# Side-chain swaps in a minibinder for an HTH tetR-type protein

The target was an HTH tetR-type domain-containing protein from Actinomycetes.

Target sequence: MPAKSKDSRPGGRSARVRAAVHRATVDLVQEVGAEKVTIPVVARRAGVNPSSLYRRWGTISALLADVAAQRQDEGAPELLGDLRKDLERAAVWTLTDLSQPGGVAFFRAEVAPDVDERRAGLRECLERVSTRFHAALEAAERRGESAPPLERVLDRVVAPLYFRVVFSIPETNEEYARGLVAELCDSGYGAASRPGRD

Starting binder sequence: MYEDVVKFVNKLDLSNPFDQGLMFISMLFVVYYLKRQDQIELVKKILKVIEEILEKNKDNPSVREFLEELRELKKKL

Predicted structure:
């Protein structure tokens, strides 16, 4: 049960309110679809004042984006220290997150009807996904390993996964996601993928 | 892939603002991803289907904007 205190200090009522709002949002998206989820509806389900949600998130799109970001943070796989395995795990995690209840729906909500909000949501989504892959690439570089540029990973692994999930293309599974990484790694990104540094 | 994309866009209800957003994103994904895969003829085929759907729904001002955007995307092919 969330605390009744009005104290907004970290880890207290503010964090408990955020968690309750996030839970209500996920449940509602699954029950009625993201297009019917509004700030007042979420507030009622979470047992909080709608003005608090408007003040904190502003729009339903911003709330849905915050929920999506939290899911990504909570589920992020630990780096194993092997670039290929780390990329494979990131790809499988991305596919799993997109395929779970609320995954594609949250993506759809981020791209809802306002063109400017759609573009902002897409940039935020790309940034969140990029961070996970970028961490694996940076870790490989720190170990002295050859690694592909982030853009190539986004083009060869991330974009195909999003495309296929959005369009519900069959056989978009873990094997497919691992296959994308295998093709990336087997394409010879090693010595040729870095600037001519000595 | 053609059949899967066409099935997806045909299910969209363009009176629904959420589905309008999905149509817009579908147009961008088709051009961006498939053009980079050197599949221009597939892009043209899918965009023709999307255009037909948009024409049927042009009573909606947002759909008319999508027709304009589609026209611009076709110029970049």
């Amino acid at each position: 049960m969330p605390a009744k205190s009005k104290d907004s200090r970290p880890g207290g009522r503010s964090a408990r309110v955020r968690a309750a709002v996030h839970r209500a949002t996920v449940d509602l998206v699954q029950e009625v679809g993201a297009e019917k989820v509004t700030i007042p509806v979420v507030a009622r389900r979470a047992g909080v004042n709608p003005s608090s949600l408007y003040r904190r998130w502003g729009t339903i799109s911003a709330l849905l984006a915050d929920v999506a970001a939290q899911r990504q943070d909570e589920g992020a796989p630990e780096l194993l220290g092997d670039l290929r395995k780390d990329l494979e795990r990131a790809a499988v995690w991305t596919l799993t997150d997109l395929s779970q209840p609320g995954g594609v729906a949250f993506f759809r909500a981020e791209v809802a009807p306002d063109v400017d909000e759609r573009r902002a949501g897409l940039r935020e989504c790309l940034e969140r996904v990029s961070t996970r892959f970028h961490a694996a690439l940076e870790a490989a570089e720190r170990r002295g390993e050859s690694a592909p540029p982030l853009e190539r990973v986004l083009d060869r692994v991330v974009a195909p996964l999003y495309f296929r999930v959005v369009f519900s293309i069959p056989e978009t599974n873990e094997e497919y996601a691992r296959g994308l990484v295998a093709e990336l790694c087997d394409s010879g990104y090693g010595a040729a993928s870095r600037p001519g540094r000595d | 892939m053609y059949e899967d994309v066409v099935k997806f866009v045909n299910k969209l209800d363009l009176s629904n603002p959420f589905d309008q957003g999905l149509m817009f994103i579908s147009m961008l994904f088709v051009v961006y991803y498939l053009k980079r895969q050197d599949q221009i003829e597939l892009v043209k085929k899918i965009l023709k289907v999307i255009e037909e759907i948009l024409e049927k729904n042009k009573d909606n001002p947002s759909v008319r904007e999508f027709l304009e955007e589609l026209r611009e995307l076709k110029k970049k092919l």

All structures and outcomes here were computed rather than measured, and remain likely but unverified predictions.

## The surface around target Phe163 and Phe167

The first design combined Met1Leu, Val5Tyr and Tyr33Trp. In the starting binder, Met1 lay against target Phe163 and Ile169, Val5 against target Phe167, and Tyr33 against target Ala159, Pro160 and Phe163. Relative to the start, this design was predicted to bind far worse. It could not be placed reliably on the target, so there were no contacts to explain the loss.

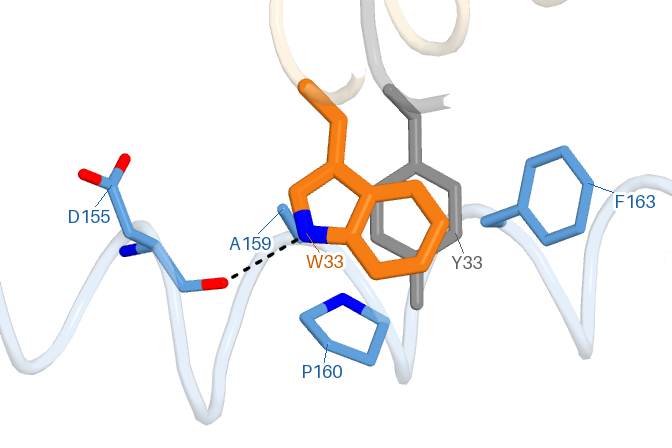
Tyr33Trp beside target Ala159, Pro160 and Phe163, with the old side chain in gray, the new one in orange and target residues in blue. The close-ups each come from a single predicted structure, whose polar contacts are dashed; the text follows the consensus of the predictions, so the two can differ.

Val5Phe and Tyr33Val, also made in the starting binder, changed the same neighbors of target Phe167 and Phe163. Given these swaps, the binder was expected to bind far worse, and its placement was again uncertain. Both designs put an aromatic ring at position 5, which may have crowded the interface, but both also removed Tyr33.

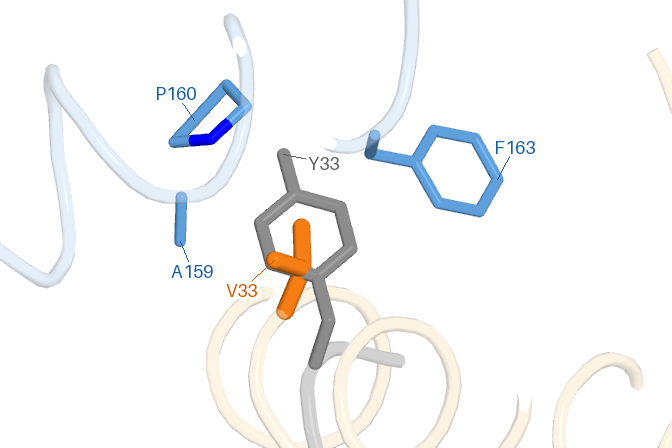
Tyr33Val with target Ala159, Pro160 and Phe163.

Phe29Leu came with Phe66Ile. Binder Phe29, in helix 2, sat among target Phe107, Phe163, Val166 and Phe167, while Phe66, in helix 4, only grazed target Arg118. With both swaps in the sequence, predicted affinity was far higher, and this became the running best. Leu29 exchanged target Phe107 for Tyr162 and kept its other partners, and binder Val30 reached target Phe167. Ile66 remained peripheral. A smaller, still hydrophobic side chain at 29 may have let the helix settle among the target's rings, although neither swap was tried alone.

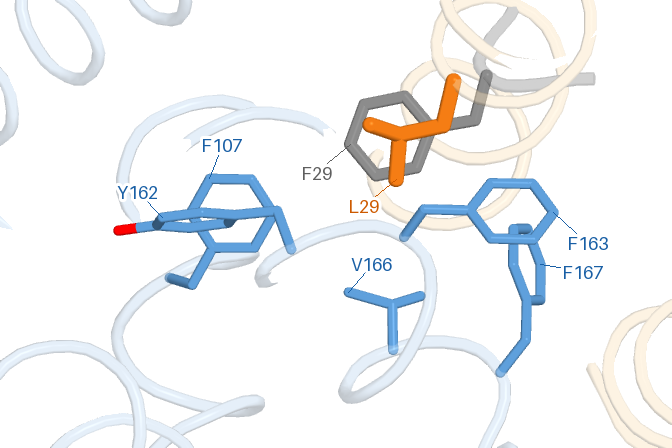
Phe29Leu among target Phe107, Tyr162, Phe163, Val166 and Phe167.

## Binder helices 1 and 2

Ile25Leu was paired with Lys74Met. Binder Ile25 rested on target Phe107, Arg108 and Val111, whereas Lys74, in helix 4, had no lasting contact. Relative to the running best, the pair was predicted to bind worse and was dropped. Leu25 met target Phe106 and Leu122 instead, and Met74 found no steady partner. Isoleucine and leucine differ in branching rather than size, so shape at 25 was a plausible cause.

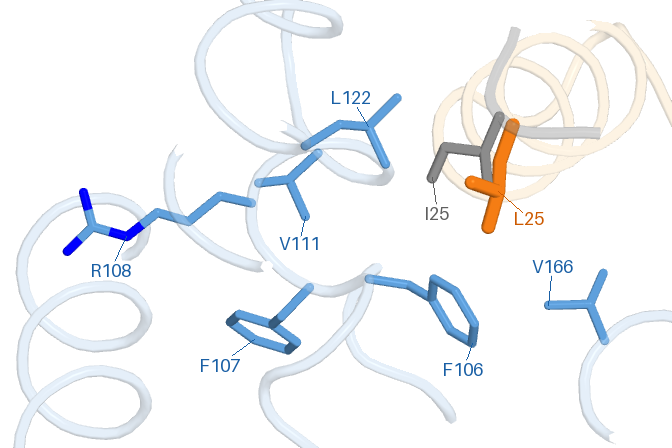
Ile25Leu with target Phe106, Phe107, Arg108, Val111 and Leu122.

Phe8Thr replaced a ring in binder helix 1 that leaned on target Val166 and Phe167. Given this swap alone, the binder was expected to bind better, and it was carried forward. Thr8 kept only the Phe167 contact, while binder Arg36 gained a salt bridge to target Glu151. Less bulk at 8 perhaps allowed a better fit elsewhere.

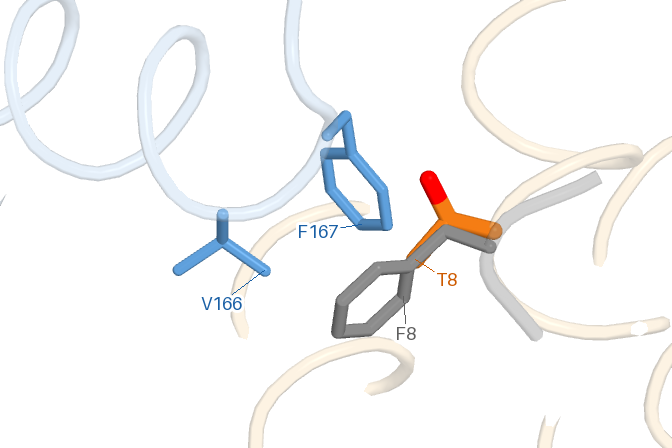
Phe8Thr beside target Val166 and Phe167.

## The start of helix 2

Phe18Met and Leu22Lys came together. Binder Phe18 covered target Ala34, Glu35 and Val111, and Leu22 brushed target Phe106 and Val166. With these swaps in place, computed affinity was about unchanged, and the running best stood. Met18 retained target Ala34, and Lys22 lay against target Glu110. Elsewhere, binder Tyr32 reached target Ala159, and binder Glu65 hydrogen-bonded to the backbone of target Val115. These gains may have offset the reduced packing at 18.

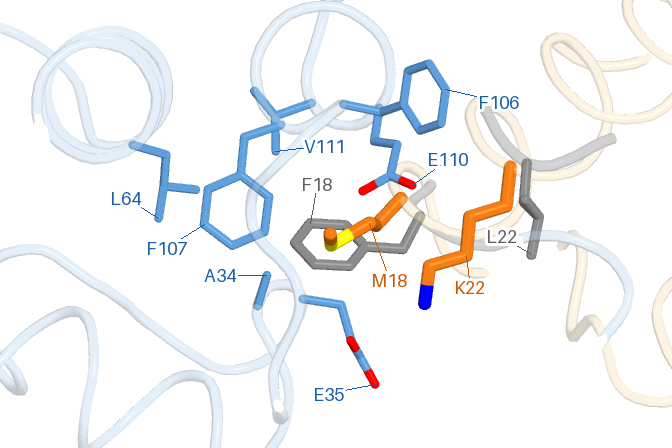
Phe18Met and Leu22Lys with target Ala34, Glu35, Phe106, Glu110 and Val111.

Phe18Ser and Leu22Ile replaced the same well-packed ring and lightly engaged leucine. Compared with the running best, modelled binding was worse, so neither was kept. Ser18 only skimmed target Glu35 and Glu110, and Ile22 hardly reached that same Glu110. Serine was probably too small and polar to cover this patch as phenylalanine or methionine could.

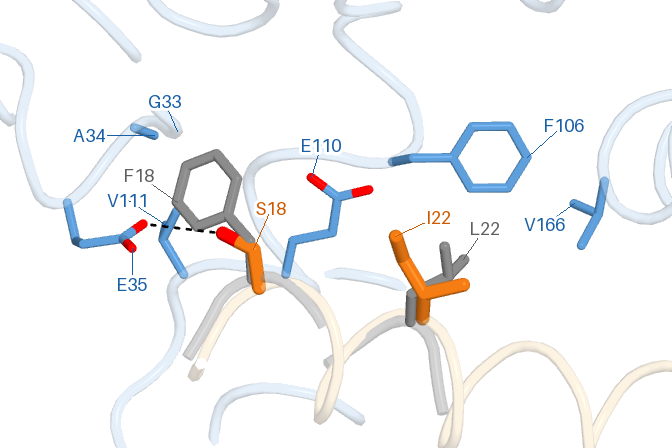
Phe18Ser and Leu22Ile with target Ala34, Glu35, Glu110 and Val111.

## The flanks of the interface

The next design carried Val5Ala, Pro17Ile and Glu65Gly. Binder Val5 touched target Phe163 and Phe167, Pro17 grazed target Glu110 and Arg118, and Glu65 rested on target Val115. Given these swaps, the binder was predicted to bind worse, and they were set aside. Ile17 reached target Pro113, but Ala5 lost target Phe163 and Gly65 kept little contact. Among other rearrangements, binder Arg36 lost its bridge to target Glu151. Reduced packing, or glycine's tendency to loosen a helix, could have contributed.

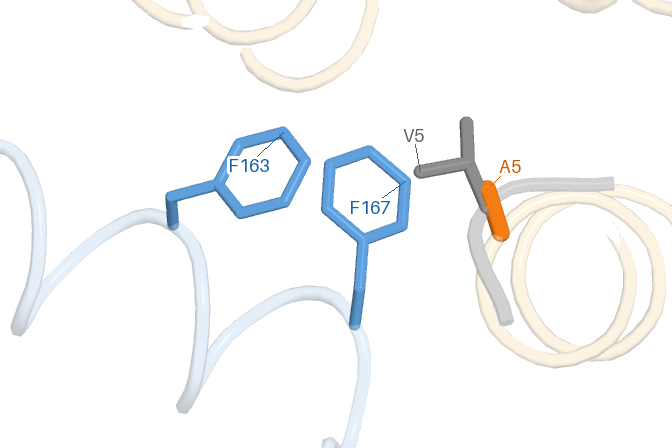
Val5Ala beside target Phe163 and Phe167.

Tyr32Leu changed a helix 2 residue that had no steady target partner in the running best. With leucine there, predicted affinity was about the same, and the swap was not adopted. Leu32 took up target Ala159 as binder Tyr33 lost it. Binder Phe18, Asp19 and Leu22 gained target Arg108, while contacts with target Val111 and Phe106 lapsed. The gains and losses apparently balanced.

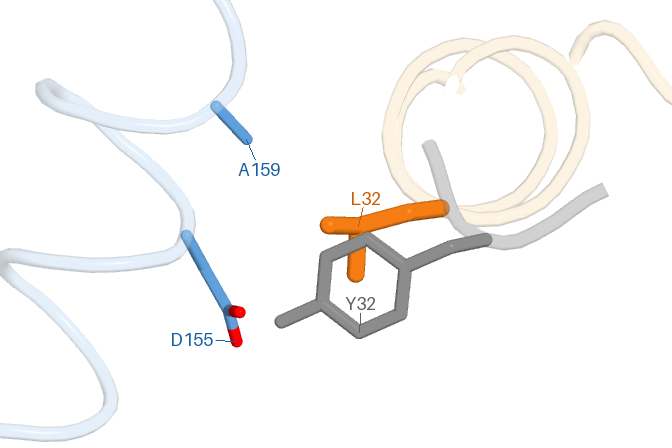
Tyr32Leu near target Asp155 and Ala159.

## The middle of helix 2

Ile25Trp enlarged a side chain that now lay against target Phe106. Relative to the running best, it was predicted to bind far worse and was discarded. Trp25 reached target Phe107, Val111 and Leu122, but the binder shifted on the target. The indole probably did not fit the original arrangement, so its new contacts came at the expense of the overall fit.

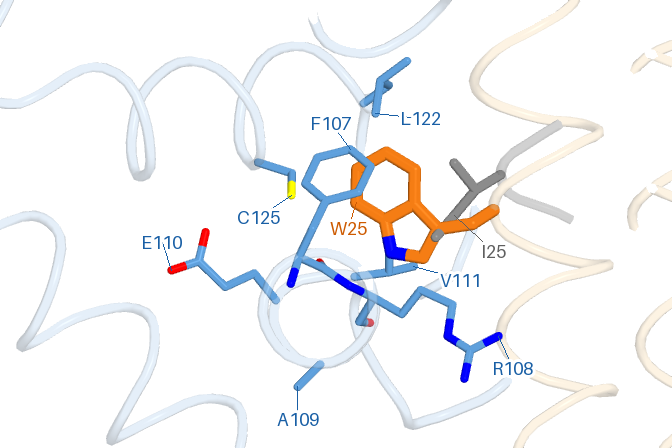
Ile25Trp with target Phe107, Val111 and Leu122.

Phe24Tyr, Ser26Asn and Tyr32Thr followed. Binder Phe24 spanned target Val115, Arg118 and Arg119, Ser26 touched target Phe167, and Tyr32 had no regular partner. Given all three swaps, the binder was expected to bind far worse, and none was retained. Tyr24 kept only target Arg118, Asn26 stayed on target Phe167, and Thr32 remained unengaged. Binder Arg36 also lost target Glu151. The added hydroxyl at 24 or the extra bulk at 26 may have disturbed close packing.

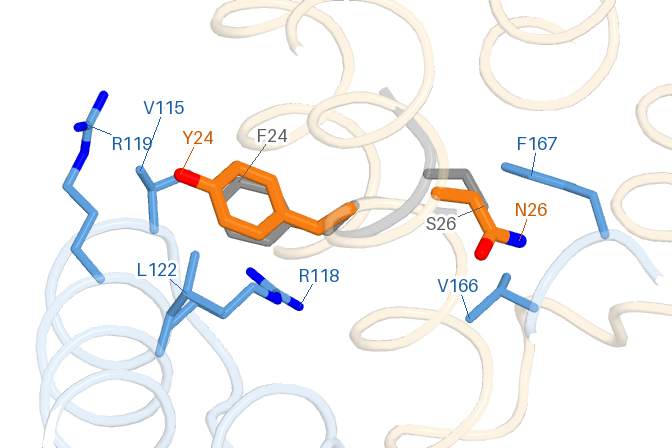
Phe24Tyr and Ser26Asn with target Val115, Arg118, Arg119 and Phe167.

## The amino terminus and the face of helix 2

Met1Asp, Asp4Tyr and Leu28His were made together. Binder Met1 touched target Phe163, Asp4 touched target Ile169, and Leu28 just reached target Leu122. Once these swaps were in the sequence, predicted affinity was higher, giving a new running best. Asp1 stayed against target Phe163, Tyr4 covered target Ile169 and Pro170, and both His28 and binder Phe24 settled on target Leu122. Aromatic rings often stack well on proline, so Tyr4 may have helped, but its share could not be separated from the others.

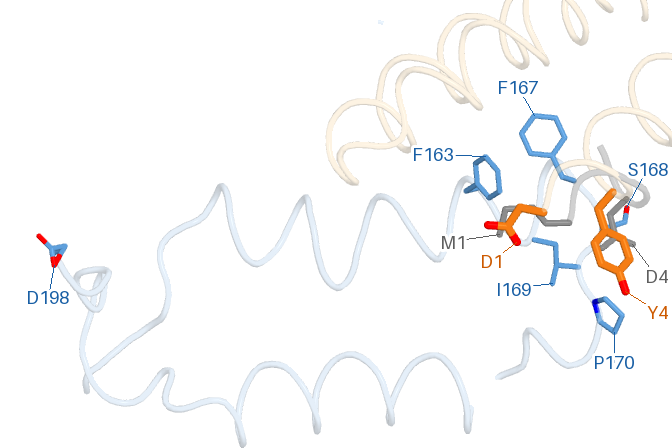
Asp4Tyr and Met1Asp with target Phe163, Ile169 and Pro170.

Tyr4Leu, Leu29Ile and Arg36His came next. Binder Tyr4 lay on target Ile169 and Pro170, Leu29 on target Tyr162, Phe163, Val166 and Phe167, and Arg36 formed salt bridges with target Glu151 and Asp155. Against the running best, this design was predicted to bind worse and was dropped. Leu4 lost target Pro170, Ile29 lost target Val166 and Phe167, and the shorter, mostly neutral His36 formed neither bridge. Any of these losses could have mattered.

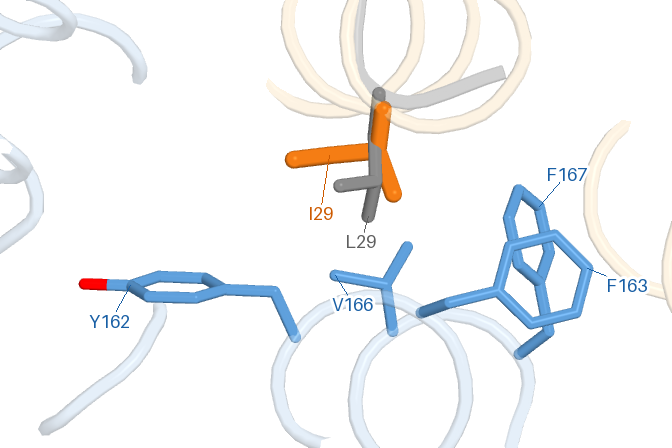
Leu29Ile among target Tyr162, Phe163, Val166 and Phe167.

Another design joined Ile25Leu, Val30Met and Arg36Met. Binder Ile25 now contacted target Phe106 and Ala109, Val30 met target Phe167, and Arg36 paired with target Glu151 and Asp155. Given these swaps, the binder was expected to bind worse, so the running best stood. Leu25 moved to target Phe107 and Arg108, Met30 stayed on target Phe167, and Met36 touched target Asp155 without a charge to pair with it. The result echoed earlier losses involving leucine at 25 or the removal of Arg36, without isolating either.

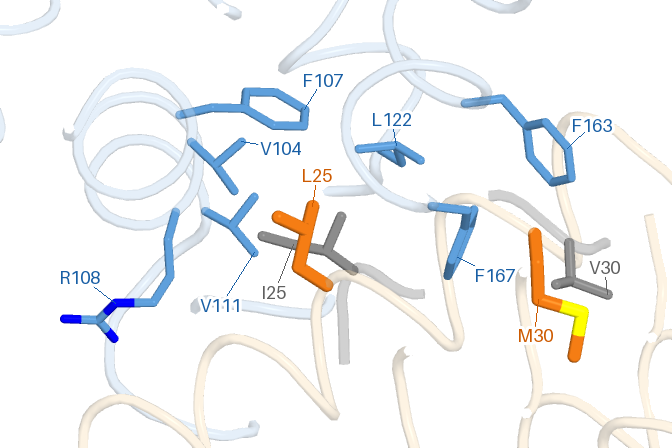
Ile25Leu and Val30Met with target Phe107, Arg108 and Phe167.

## The patch around target Glu35

Phe18Asp replaced the binder ring lying across target Ala34, Glu35, Leu64 and Val111. With aspartate in the sequence, computed affinity was lower, and Phe18 was kept. Asp18 sat close to target Glu35, and binder Asn16 lost its hydrogen bond to that residue. Lost hydrophobic cover and repulsion between like charges were the likely reasons.

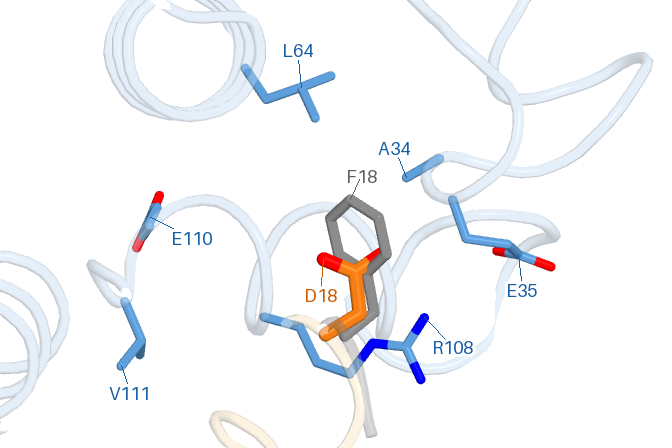
Phe18Asp with target Ala34, Glu35, Leu64 and Val111.

Asn16His changed the binder loop residue that hydrogen-bonded to target Glu35. Relative to the running best, it was predicted to bind about the same and was not carried forward. His16 made no lasting contact, which suggested that the hydrogen bond added little, perhaps because water could replace it.

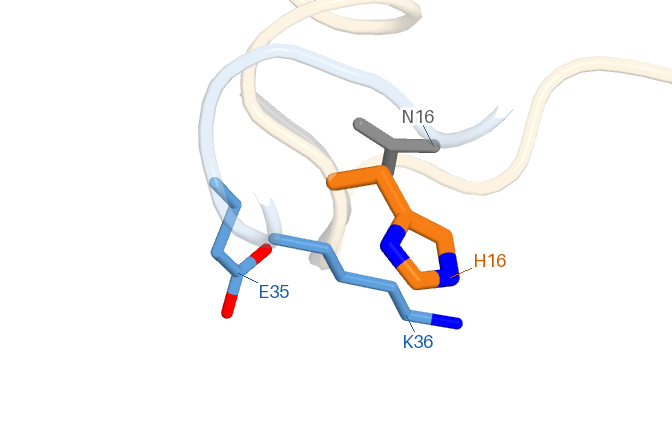
Asn16His near target Glu35 and Lys36.

## The patch around target Pro160

Tyr33Met replaced the binder ring resting on target Ala159, Pro160 and Phe163. Given this swap, the binder was expected to bind worse, and Tyr33 stayed. Met33 touched the same residues, so its partners did not explain the loss, although binder Asp1 lost target Phe163. A flat, rigid ring may have covered this surface better than a flexible chain.

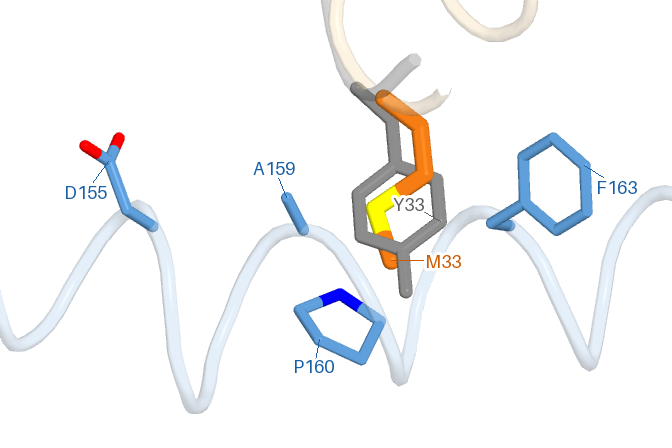
Tyr33Met beside target Ala159, Pro160 and Phe163.

## What this target wants from a binder

The best design overall carried Met1Asp, Asp4Tyr, Phe8Thr, Leu28His, Phe29Leu and Phe66Ile. It was predicted to bind far better than the start, with a confidently modelled interface.

Final binder sequence: DYEYVVKTVNKLDLSNPFDQGLMFISMHLVVYYLKRQDQIELVKKILKVIEEILEKNKDNPSVREILEELRELKKKL

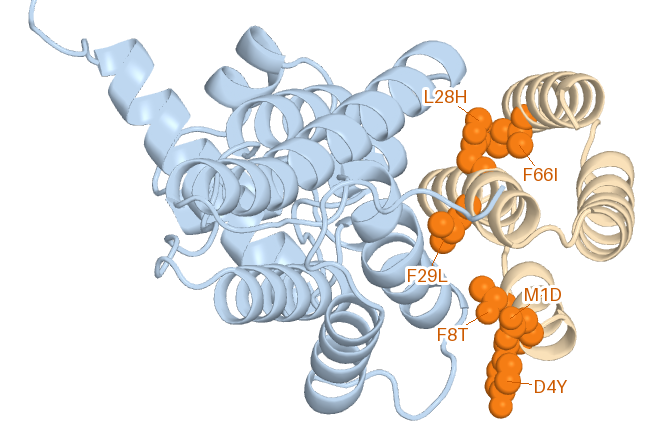
The whole final complex, with the target in pale blue, the binder in pale orange and side chains that differ from the start as orange spheres.

The predictions favored modest side chains around target Phe163 and Phe167: leucine at binder position 29, valine at 5 and threonine at 8, of which only Thr8 was tested alone. Helix 2 carried most of the interface, with a sizeable hydrophobic residue favored at 18, isoleucine at 25 and tyrosine at 33. Combined swaps also pointed, less firmly, to phenylalanine at 24, tyrosine at 4 against target Pro170, histidine at 28 against target Leu122, and arginine at 36 opposite target Glu151 and Asp155. Binder positions 16 and 32 each tolerated the swap tried there alone.

The predictions disfavored tryptophan at 25, methionine at 33 and a negative charge at 18 beside target Glu35. Designs with an aromatic ring at 5, or without arginine at 36, also had weaker predicted binding, though always alongside other swaps.